# Side-chain replacements in a minibinder against propanediol dehydratase

The target was propanediol dehydratase from Enterococcus, possibly a single domain of it: MVVSDFSIRPQIFIYVTDEKLTATIEYLLYGIEEEGIPYQIVAVSAQEAVAAAYEAAKTSSLSTGVGCDGQKVVLHYKNLAPNQPYLVIDRYQTVSKKQLKAFGSNCARLVKRIPFKDLEENE

The starting design was a minibinder of 85 residues: PSRPKVHNKVYEFKEKNGLDLDGDTFNDIVSAIHDMLENGLTPEETVEKLREKWESEGILDDDKEYILEALRQNLEEIRRELLAQ

The two are predicted to dock like this:
Amino acid sequence: MVVSDFSIRPQIFIYVTDEKLTATIEYLLYGIEEEGIPYQIVAVSAQEAVAAAYEAAKTSSLSTGVGCDGQKVVLHYKNLAPNQPYLVIDRYQTVSKKQLKAFGSNCARLVKRIPFKDLEENE
Amino acid sequence: PSRPKVHNKVYEFKEKNGLDLDGDTFNDIVSAIHDMLENGLTPEETVEKLREKWESEGILDDDKEYILEALRQNLEEIRRELLAQ
């Protein structure tokens, strides 16, 4: 649709398999926000995070997608093989807020093409 | 070497060579290098596969030929550095 193409802002799409999961990724969202890249969260009926992330990447005009299924958060890019995402945190609800925020920062850093932060921050 | 490590190395490569890469070109290079390491390709094979990809997509141009030459000159060092990590 031409109108939607003109009005779509460049943004990362974050597909969550249940709308309630948005609260579980708050620190991931802070990471993206600190890097200054816009995002949109969409609840989808996908069954798992890798597939959701890939579909989000295909929809995003920035070619960058995040998937969340309550178990994993996944960073994907449109041009990758669907089963070979950029980054995955398994059992993401058990990791530190700092690690989840660094993952969010890396979603934006993929868009910016600047170096990724280490997910296991050291002094 | 993981994709994040290859990503960071491609950033260094583009800065060292003064290249301005769009997102698709940057990530095509990341994927080509990742594939090189996963499948034991030579730098020459890697450059030729990437060239063929861009040619088949109809996007091969003088800028991309310049990028391919920069890759040809740097891939052996890039491979060595990534494997040493």
């Amino acid at each position: 649709m031409v109108v939607s193409d003109f009005s779509i802002r460049p943004q990362i799409f974050i597909y969550v398999t249940d709308e309630k999961l948005t609260a579980t990724i708050e620190y991931l969202l802070y990471g993206i926000e600190e890097e200054g890249i816009p995002y949109q969260i969409v609840a989808v009926s996908a069954q798992e995070a890798v597939a959701a992330a890939y579909e989000a990447a295909k929809t995003s005009s920035l070619s960058t997608g995040v998937g969340c299924d309550g178990q994993k958060v996944v960073l994907h890019y449109k041009n990758l093989a669907p089963n070979q995402p950029y980054l995955v945190i398994d059992r993401y609800q058990t990791v530190s807020k700092k690690q989840l925020k660094a993952f969010g920062s890396n979603c934006a850093r993929l868009v910016k093409r600047i170096p990724f932060k280490d997910l296991e921050e050291n002094e | 070497p993981s994709r994040p490590k290859v990503h960071n190395k491609v950033y260094e490569f583009k800065e060292k060579n003064g290249l301005d890469l769009d997102g698709d070109t940057f990530n095509d290079i990341v994927s080509a290098i990742h594939d090189m390491l996963e499948n034991g390709l030579t730098p020459e094979e890697t450059v030729e596969k990437l060239r063929e990809k861009w040619e088949s997509e109809g996007i091969l141009d003088d800028d991309k030929e310049y990028i391919l030459e920069a890759l040809r000159q740097n891939l052996e060092e890039i491979r060595r550095e990534l494997l040493a990590q």

The site on the target included Tyr77, Tyr86 and Leu87 in strands, Leu110 in a helix, and the loop residues Asn79, Leu80 and Arg113 through Phe116. The binder approached it with its first two helices and the loop between them. All structures and binding effects described here were computed, not measured. Each variant was made from the running best and compared with it.

## Variant 1: F26Y

With F26Y, in the binder's second helix, predicted affinity rose. Phe26 had packed against the target's Arg113, and tyrosine did the same. Its hydroxyl may make the ring a better neighbour for a charged side chain, although no new hydrogen bond appeared. This variant became the running best.

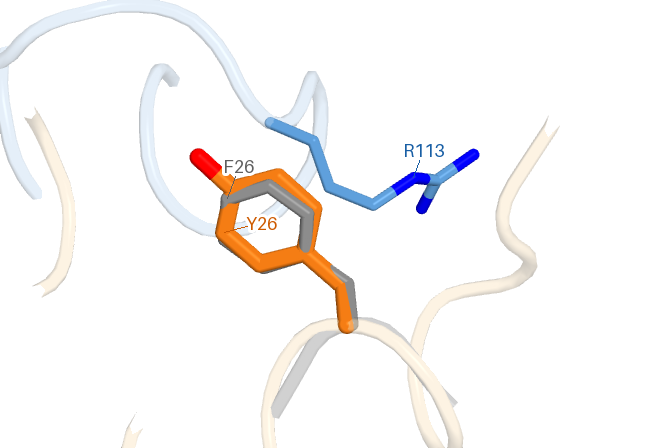
F26Y beside the target's Arg113, with the old side chain in gray, the new one in orange and target residues in blue. In every panel, a dashed line is a polar contact in that particular model; the text counts only contacts that most of the models share.

## Variant 2: Y26Q and V30I

Together, Y26Q and V30I in the second helix were predicted to diminish binding greatly. Gln26 still lay against the target's Arg113, and Ile30, like valine, only grazed the target's Tyr86. Elsewhere, the binder's Asn8 gained packing on Phe116, but its His7 lost packing on Tyr86 and its Gly23 lost a backbone hydrogen bond to Tyr77. This variant alone could not assign the loss to either replacement, and both were dropped.

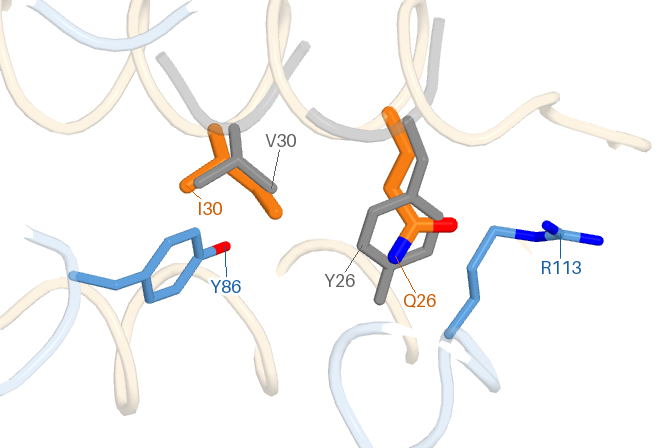
Y26Q and V30I with the target's Tyr86 and Arg113.

## Variant 3: N27F

Predicted affinity fell sharply with N27F. Asn27, in the second helix, had packed on the target's Tyr77 and hydrogen-bonded to Tyr86. Phenylalanine reached both tyrosines and Leu110 but could not make that bond. The binder's Arg3 also lost contact with Leu80, and its Gly23 lost the bond to Tyr77, suggesting that the bulky ring displaced its neighbours. Asparagine stayed.

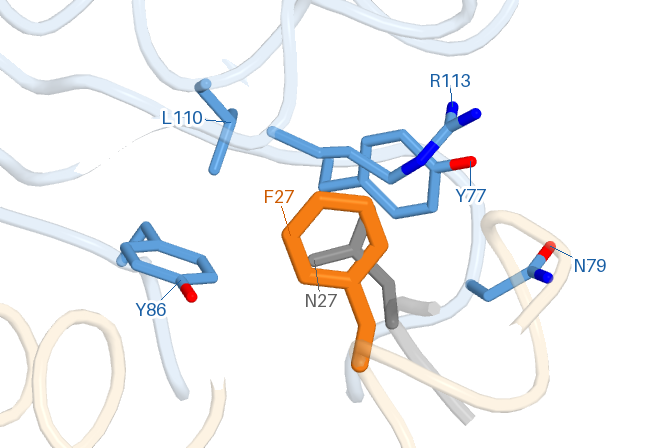
N27F with the target's Tyr77, Asn79, Tyr86, Leu110 and Arg113.

## Variant 4: Y11L

Y11L, in the first helix, brought a large fall in predicted affinity. Tyr11 had rested on the target's Ile114 and Pro115, whereas the leucine variant could not be placed reliably on the target. Aromatic rings stack well against proline, and a shorter, branched side chain may have been unable to cover this surface. Tyrosine was retained.

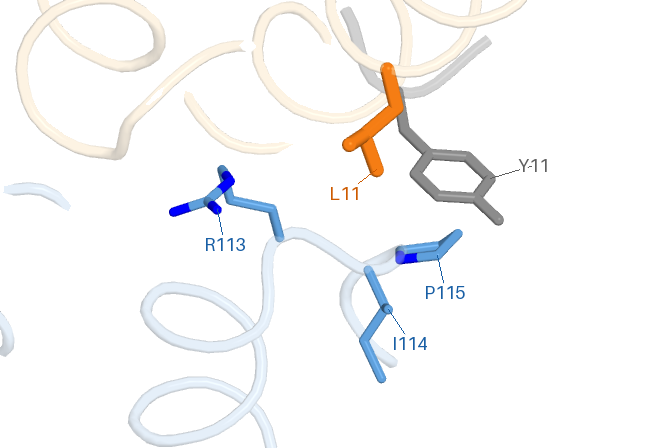
Y11L with the target's Arg113, Ile114 and Pro115.

## Variant 5: R3H

R3H, at the start of the first helix, was predicted to diminish binding. Arg3 had packed on the target's Leu80 and Tyr86. Histidine kept those contacts, reached Gln84 and hydrogen-bonded to the backbone of Pro85, while the binder's Asp24 gained a backbone bond to Asn79. These additions did not explain the decline, which may have reflected the loss of a long, positively charged side chain. The replacement was set aside.

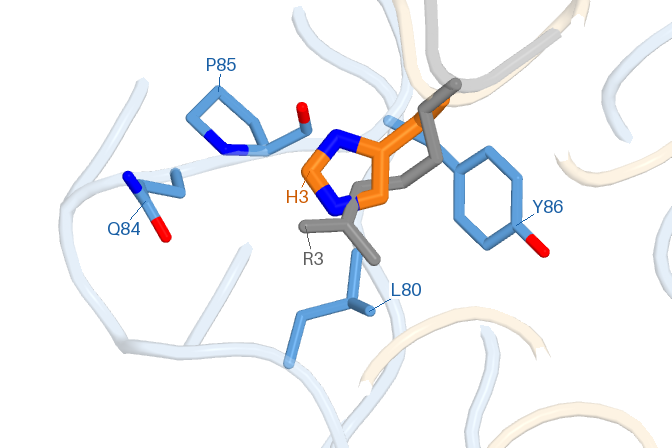
R3H with the target's Leu80, Gln84, Pro85 and Tyr86.

## Variant 6: N8D

When N8D was introduced into the first helix, predicted affinity fell steeply. Like asparagine, aspartate packed on the target's Pro115 and hydrogen-bonded to the backbone of Phe116. However, the binder's neighbouring His7 lost its packing on Leu110 and its bond to the backbone of Ile114. A carboxylate is harder to strip of water than an amide and may have fitted poorly beside these nonpolar residues. Asn8 remained.

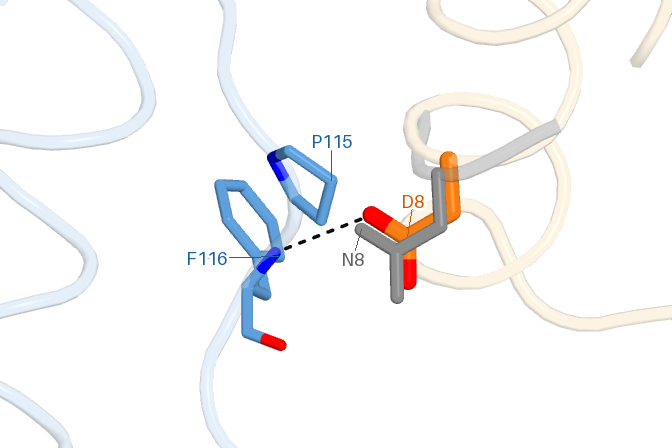
N8D with the target's Pro115 and Phe116.

## Variant 7: R3K

R3K was predicted to boost binding. Lysine preserved the positive charge and the packing on the target's Leu80 and Tyr86. The binder's Val30 now packed on Tyr86, and its Asp24 gained a backbone bond to Asn79. That bond had also appeared with histidine, so it was unlikely to be the whole explanation. The slimmer tip of lysine may have let the helices settle closer. R3K joined F26Y in the running best.

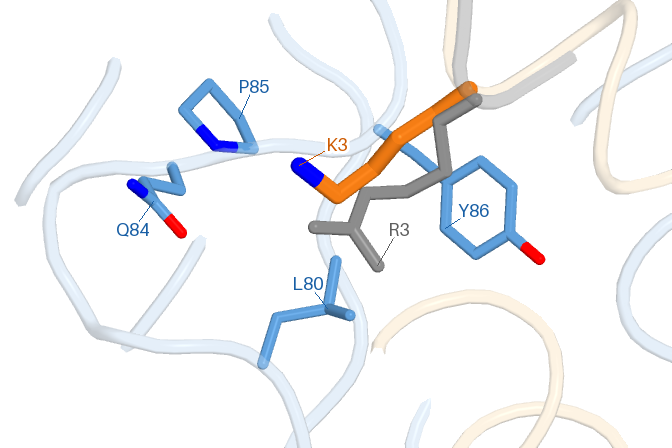
R3K with the target's Leu80, Gln84, Pro85 and Tyr86.

## Variant 8: L21K

Predicted affinity fell greatly with L21K, in the binder's connecting loop. Leu21 had hydrogen-bonded to the target's Arg113 through its backbone, and the lysine variant had no dependable bound arrangement. Since lysine offers the same backbone atoms, the leucine side chain may have helped to shape the loop, or the new charge may have repelled Arg113. Leucine was kept.

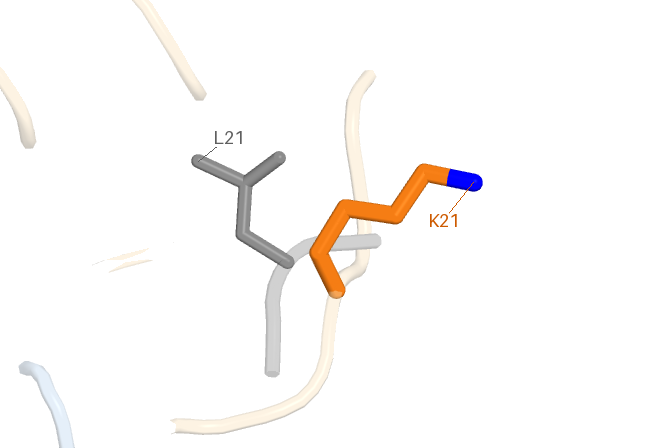
L21K, with no target residue near enough to be drawn.

## Variant 9: V30I

On its own, V30I was predicted to diminish binding severely. Val30 had packed on the target's Tyr86, but with isoleucine the binder's position became uncertain. Isoleucine is larger by only a methylene group, so the result suggested very little spare room here. Valine stayed.

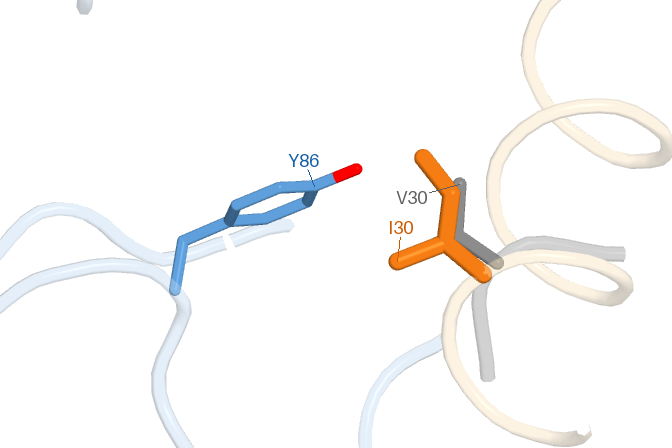
V30I with the target's Tyr86.

## Variant 10: Y26Q

Y26Q alone left predicted affinity essentially unchanged. Glutamine packed on the target's Arg113 as tyrosine had. In the binder's first helix, His7 gained packing on Pro115, Asn8 gained packing on Phe116, and Lys14 bonded to the backbone of Arg113. A ring thus seemed dispensable at position 26, and V30I was the likelier cause of the loss in variant 2, although that variant had lacked R3K. The running best kept tyrosine.

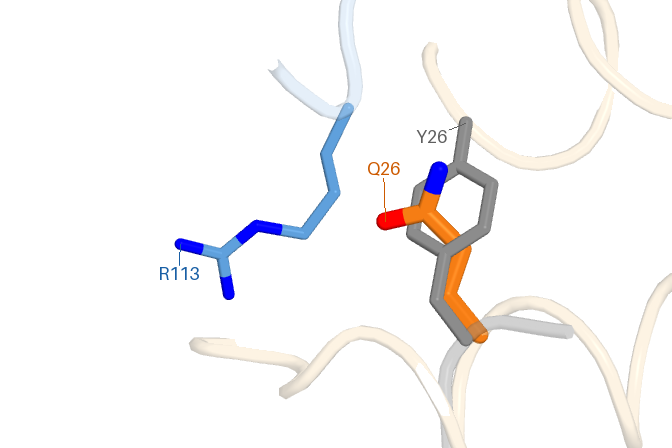
Y26Q with the target's Arg113.

## Variant 11: Y11D and D22E

The pairing of Y11D with D22E caused a steep fall in predicted affinity. Tyr11 had covered the target's Ile114 and Pro115, while the binder's loop residue Asp22 had only brushed Arg113. The variant gave no trustworthy complex. A small, charged aspartate would be a poor partner for that nonpolar patch, but the longer glutamate could also have disturbed the loop. Neither was carried forward.

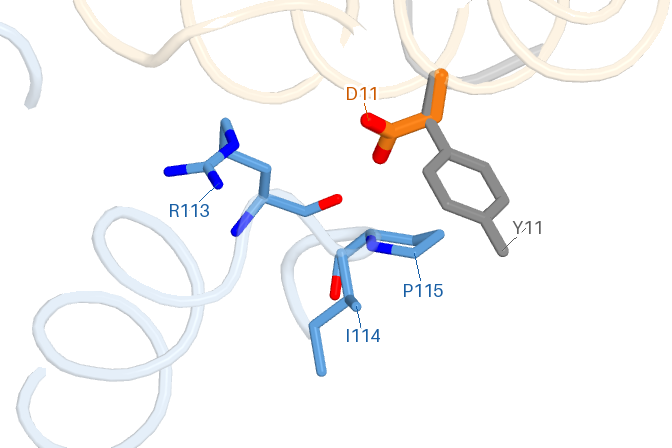
Y11D with the target's Arg113, Ile114 and Pro115, the variant being laid onto the earlier design's pose.

## Variant 12: Y11F and L21V

Y11F combined with L21V was predicted to diminish binding. Phe11 maintained the packing on the target's Ile114 and Pro115, and Val21 maintained the backbone bond to Arg113, so the contacts offered no explanation. The missing hydroxyl, the smaller loop side chain or both could have been responsible. The running best was unchanged.

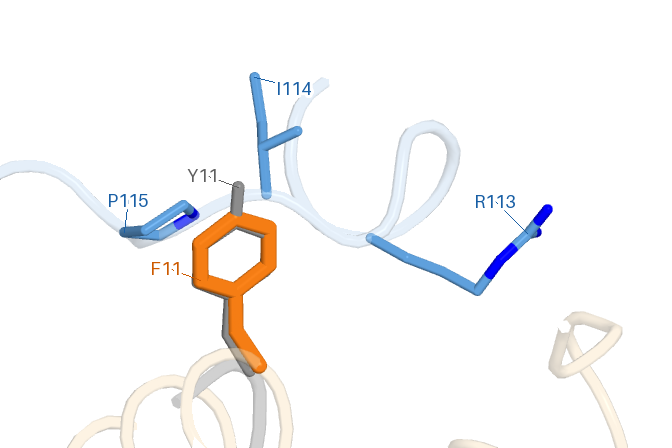
Y11F with the target's Arg113, Ile114 and Pro115.

## Variant 13: D22Q

With D22Q, predicted affinity fell a long way. Both aspartate and glutamine made only marginal contact with the target's Arg113, but the surrounding backbone bonds shifted. The binder's Leu21 lost its bond to Arg113, which Gly23 took up, and both Gly23 and Asp24 lost their backbone bonds to Tyr77. Aspartate often caps the start of a helix, and it may have organized this junction while complementing the arginine's charge. It was retained.

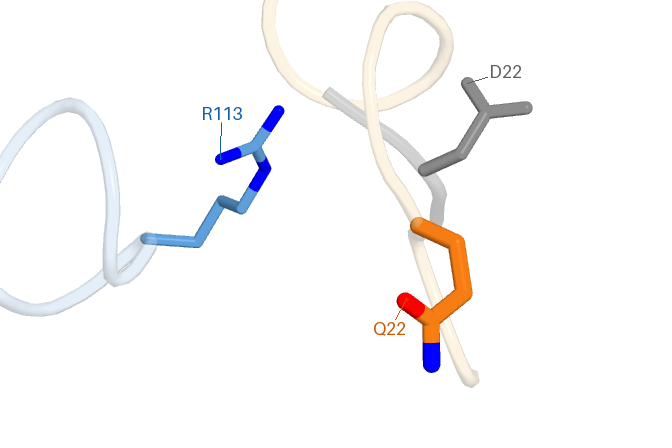
D22Q with the target's Arg113.

## Variant 14: H7F and G23A

Predicted affinity rose when H7F and G23A were made together. His7 had hydrogen-bonded to the target's Tyr86 and the backbone of Ile114. Phenylalanine gave up those bonds, kept the packing on Tyr86, Leu110 and Phe116, and added Arg113. At the start of the second helix, Ala23 packed on Arg113, whereas glycine had made a backbone bond to Tyr77. The binder's Lys3 gained packing on Gln84 and its Asn8 on Phe116, while its Asp24 lost backbone bonds to Tyr77 and Asn79.

A nonpolar ring plausibly suited this largely hydrophobic pocket, and alanine favors a helix more than glycine does. Neither replacement was tested alone, so their contributions could not be separated. Both entered the running best.

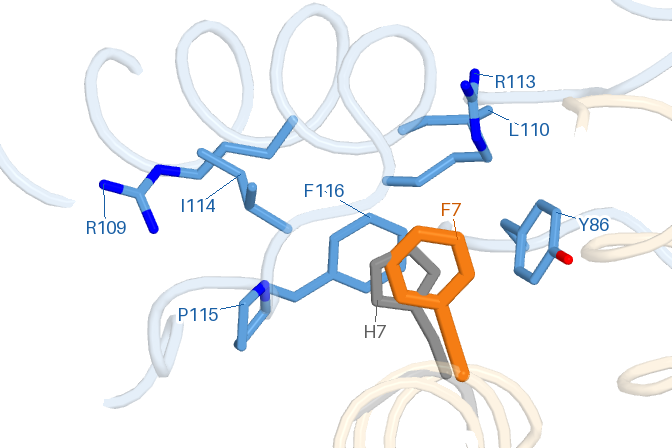
H7F with the target's Tyr86, Arg109, Leu110 and Arg113 through Phe116.

## Variant 15: Y26E

Y26E was predicted to diminish binding. Glutamate packed on the target's Arg113, like tyrosine, but formed no salt bridge with it. The binder's Asp24 regained its backbone bond to Asn79, yet its Ala23 lost contact with Arg113 and its Lys14 came close to that arginine. Repulsion between these positive charges may have contributed to the decline. Tyr26 stayed.

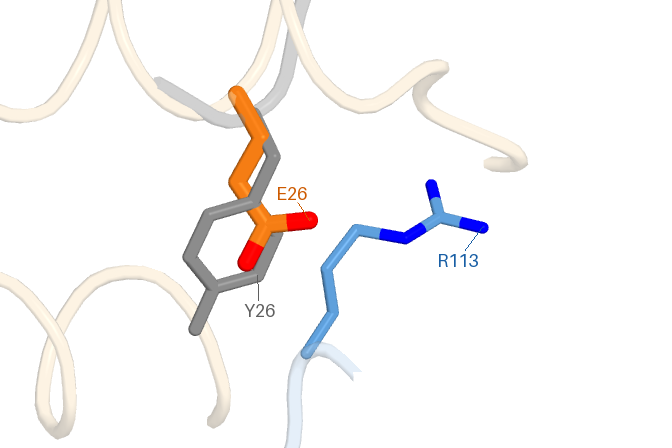
Y26E with the target's Arg113.

## Variant 16: N27F

In the updated background, N27F produced a large fall in predicted affinity. Asn27 had packed on the target's Tyr77 and Tyr86 and hydrogen-bonded to the latter. Phenylalanine lost that bond and the Tyr77 contact, lying instead on Leu80 and Tyr86, while the binder's Lys3 lost Leu80 and Gln84. As in variant 3, the ring appeared to crowd out position 3, and it was not kept.

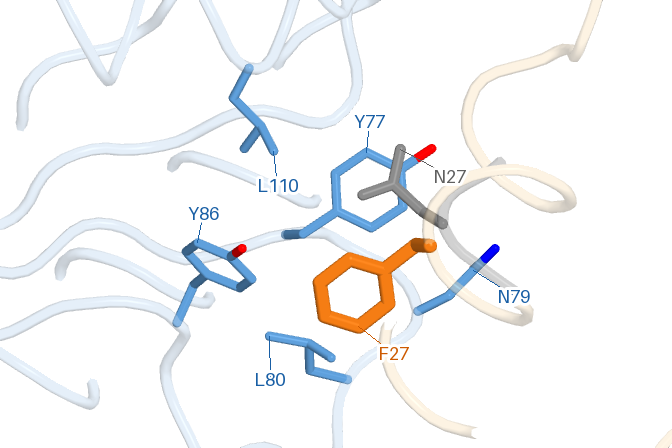
N27F with the target's Tyr77, Asn79, Leu80, Tyr86 and Leu110.

## The design with R3K, H7F, G23A and F26Y

Variant 14 was the best overall, with a confidently modelled interface and predicted affinity far above that of the starting design.

Its sequence was: PSKPKVFNKVYEFKEKNGLDLDADTYNDIVSAIHDMLENGLTPEETVEKLREKWESEGILDDDKEYILEALRQNLEEIRRELLAQ

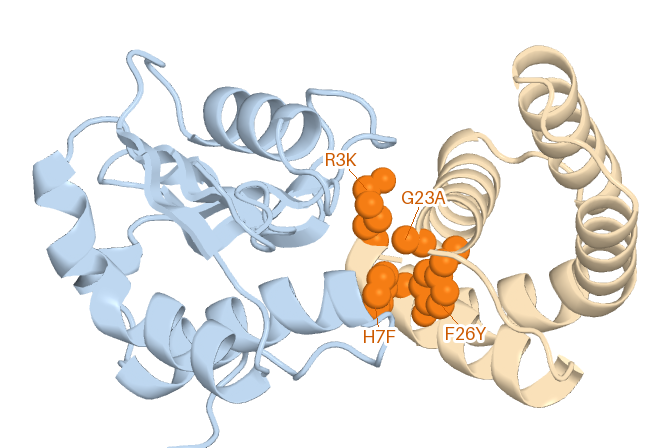
The whole final complex, with the target in pale blue, the binder in pale orange and side chains that differ from the start as orange spheres.

## What the target wants from a binder

Along the binder's first helix, the predictions favored lysine at position 3 against the target's Leu80, Gln84 and Tyr86, a neutral amide at position 8 against the Phe116 backbone, and tyrosine at position 11 over Ile114 and Pro115. Phenylalanine at position 7, among Tyr86, Leu110 and Phe116, was favored jointly with alanine at position 23. The binder's Pro4 packed on Leu87 and Phe116 but was never varied.

In the loop and second helix, the predictions favored keeping the binder's Leu21 and Asp22, with tyrosine or glutamine at position 26 beside the target's Arg113. They also favored a compact hydrogen-bonding asparagine at position 27 and valine at position 30, both against Tyr86. The binder's Asp24 and Asp28, also untested, bonded to Tyr77 and Asn79, respectively.

The predictions argued against extra bulk at positions 27 and 30, acids at 8 and 26, histidine at 3, lysine at 21, glutamine at 22 and loss of the ring at 11. Added contacts did not guarantee higher predicted affinity, and several of the largest losses came with disturbed contacts at neighbouring residues.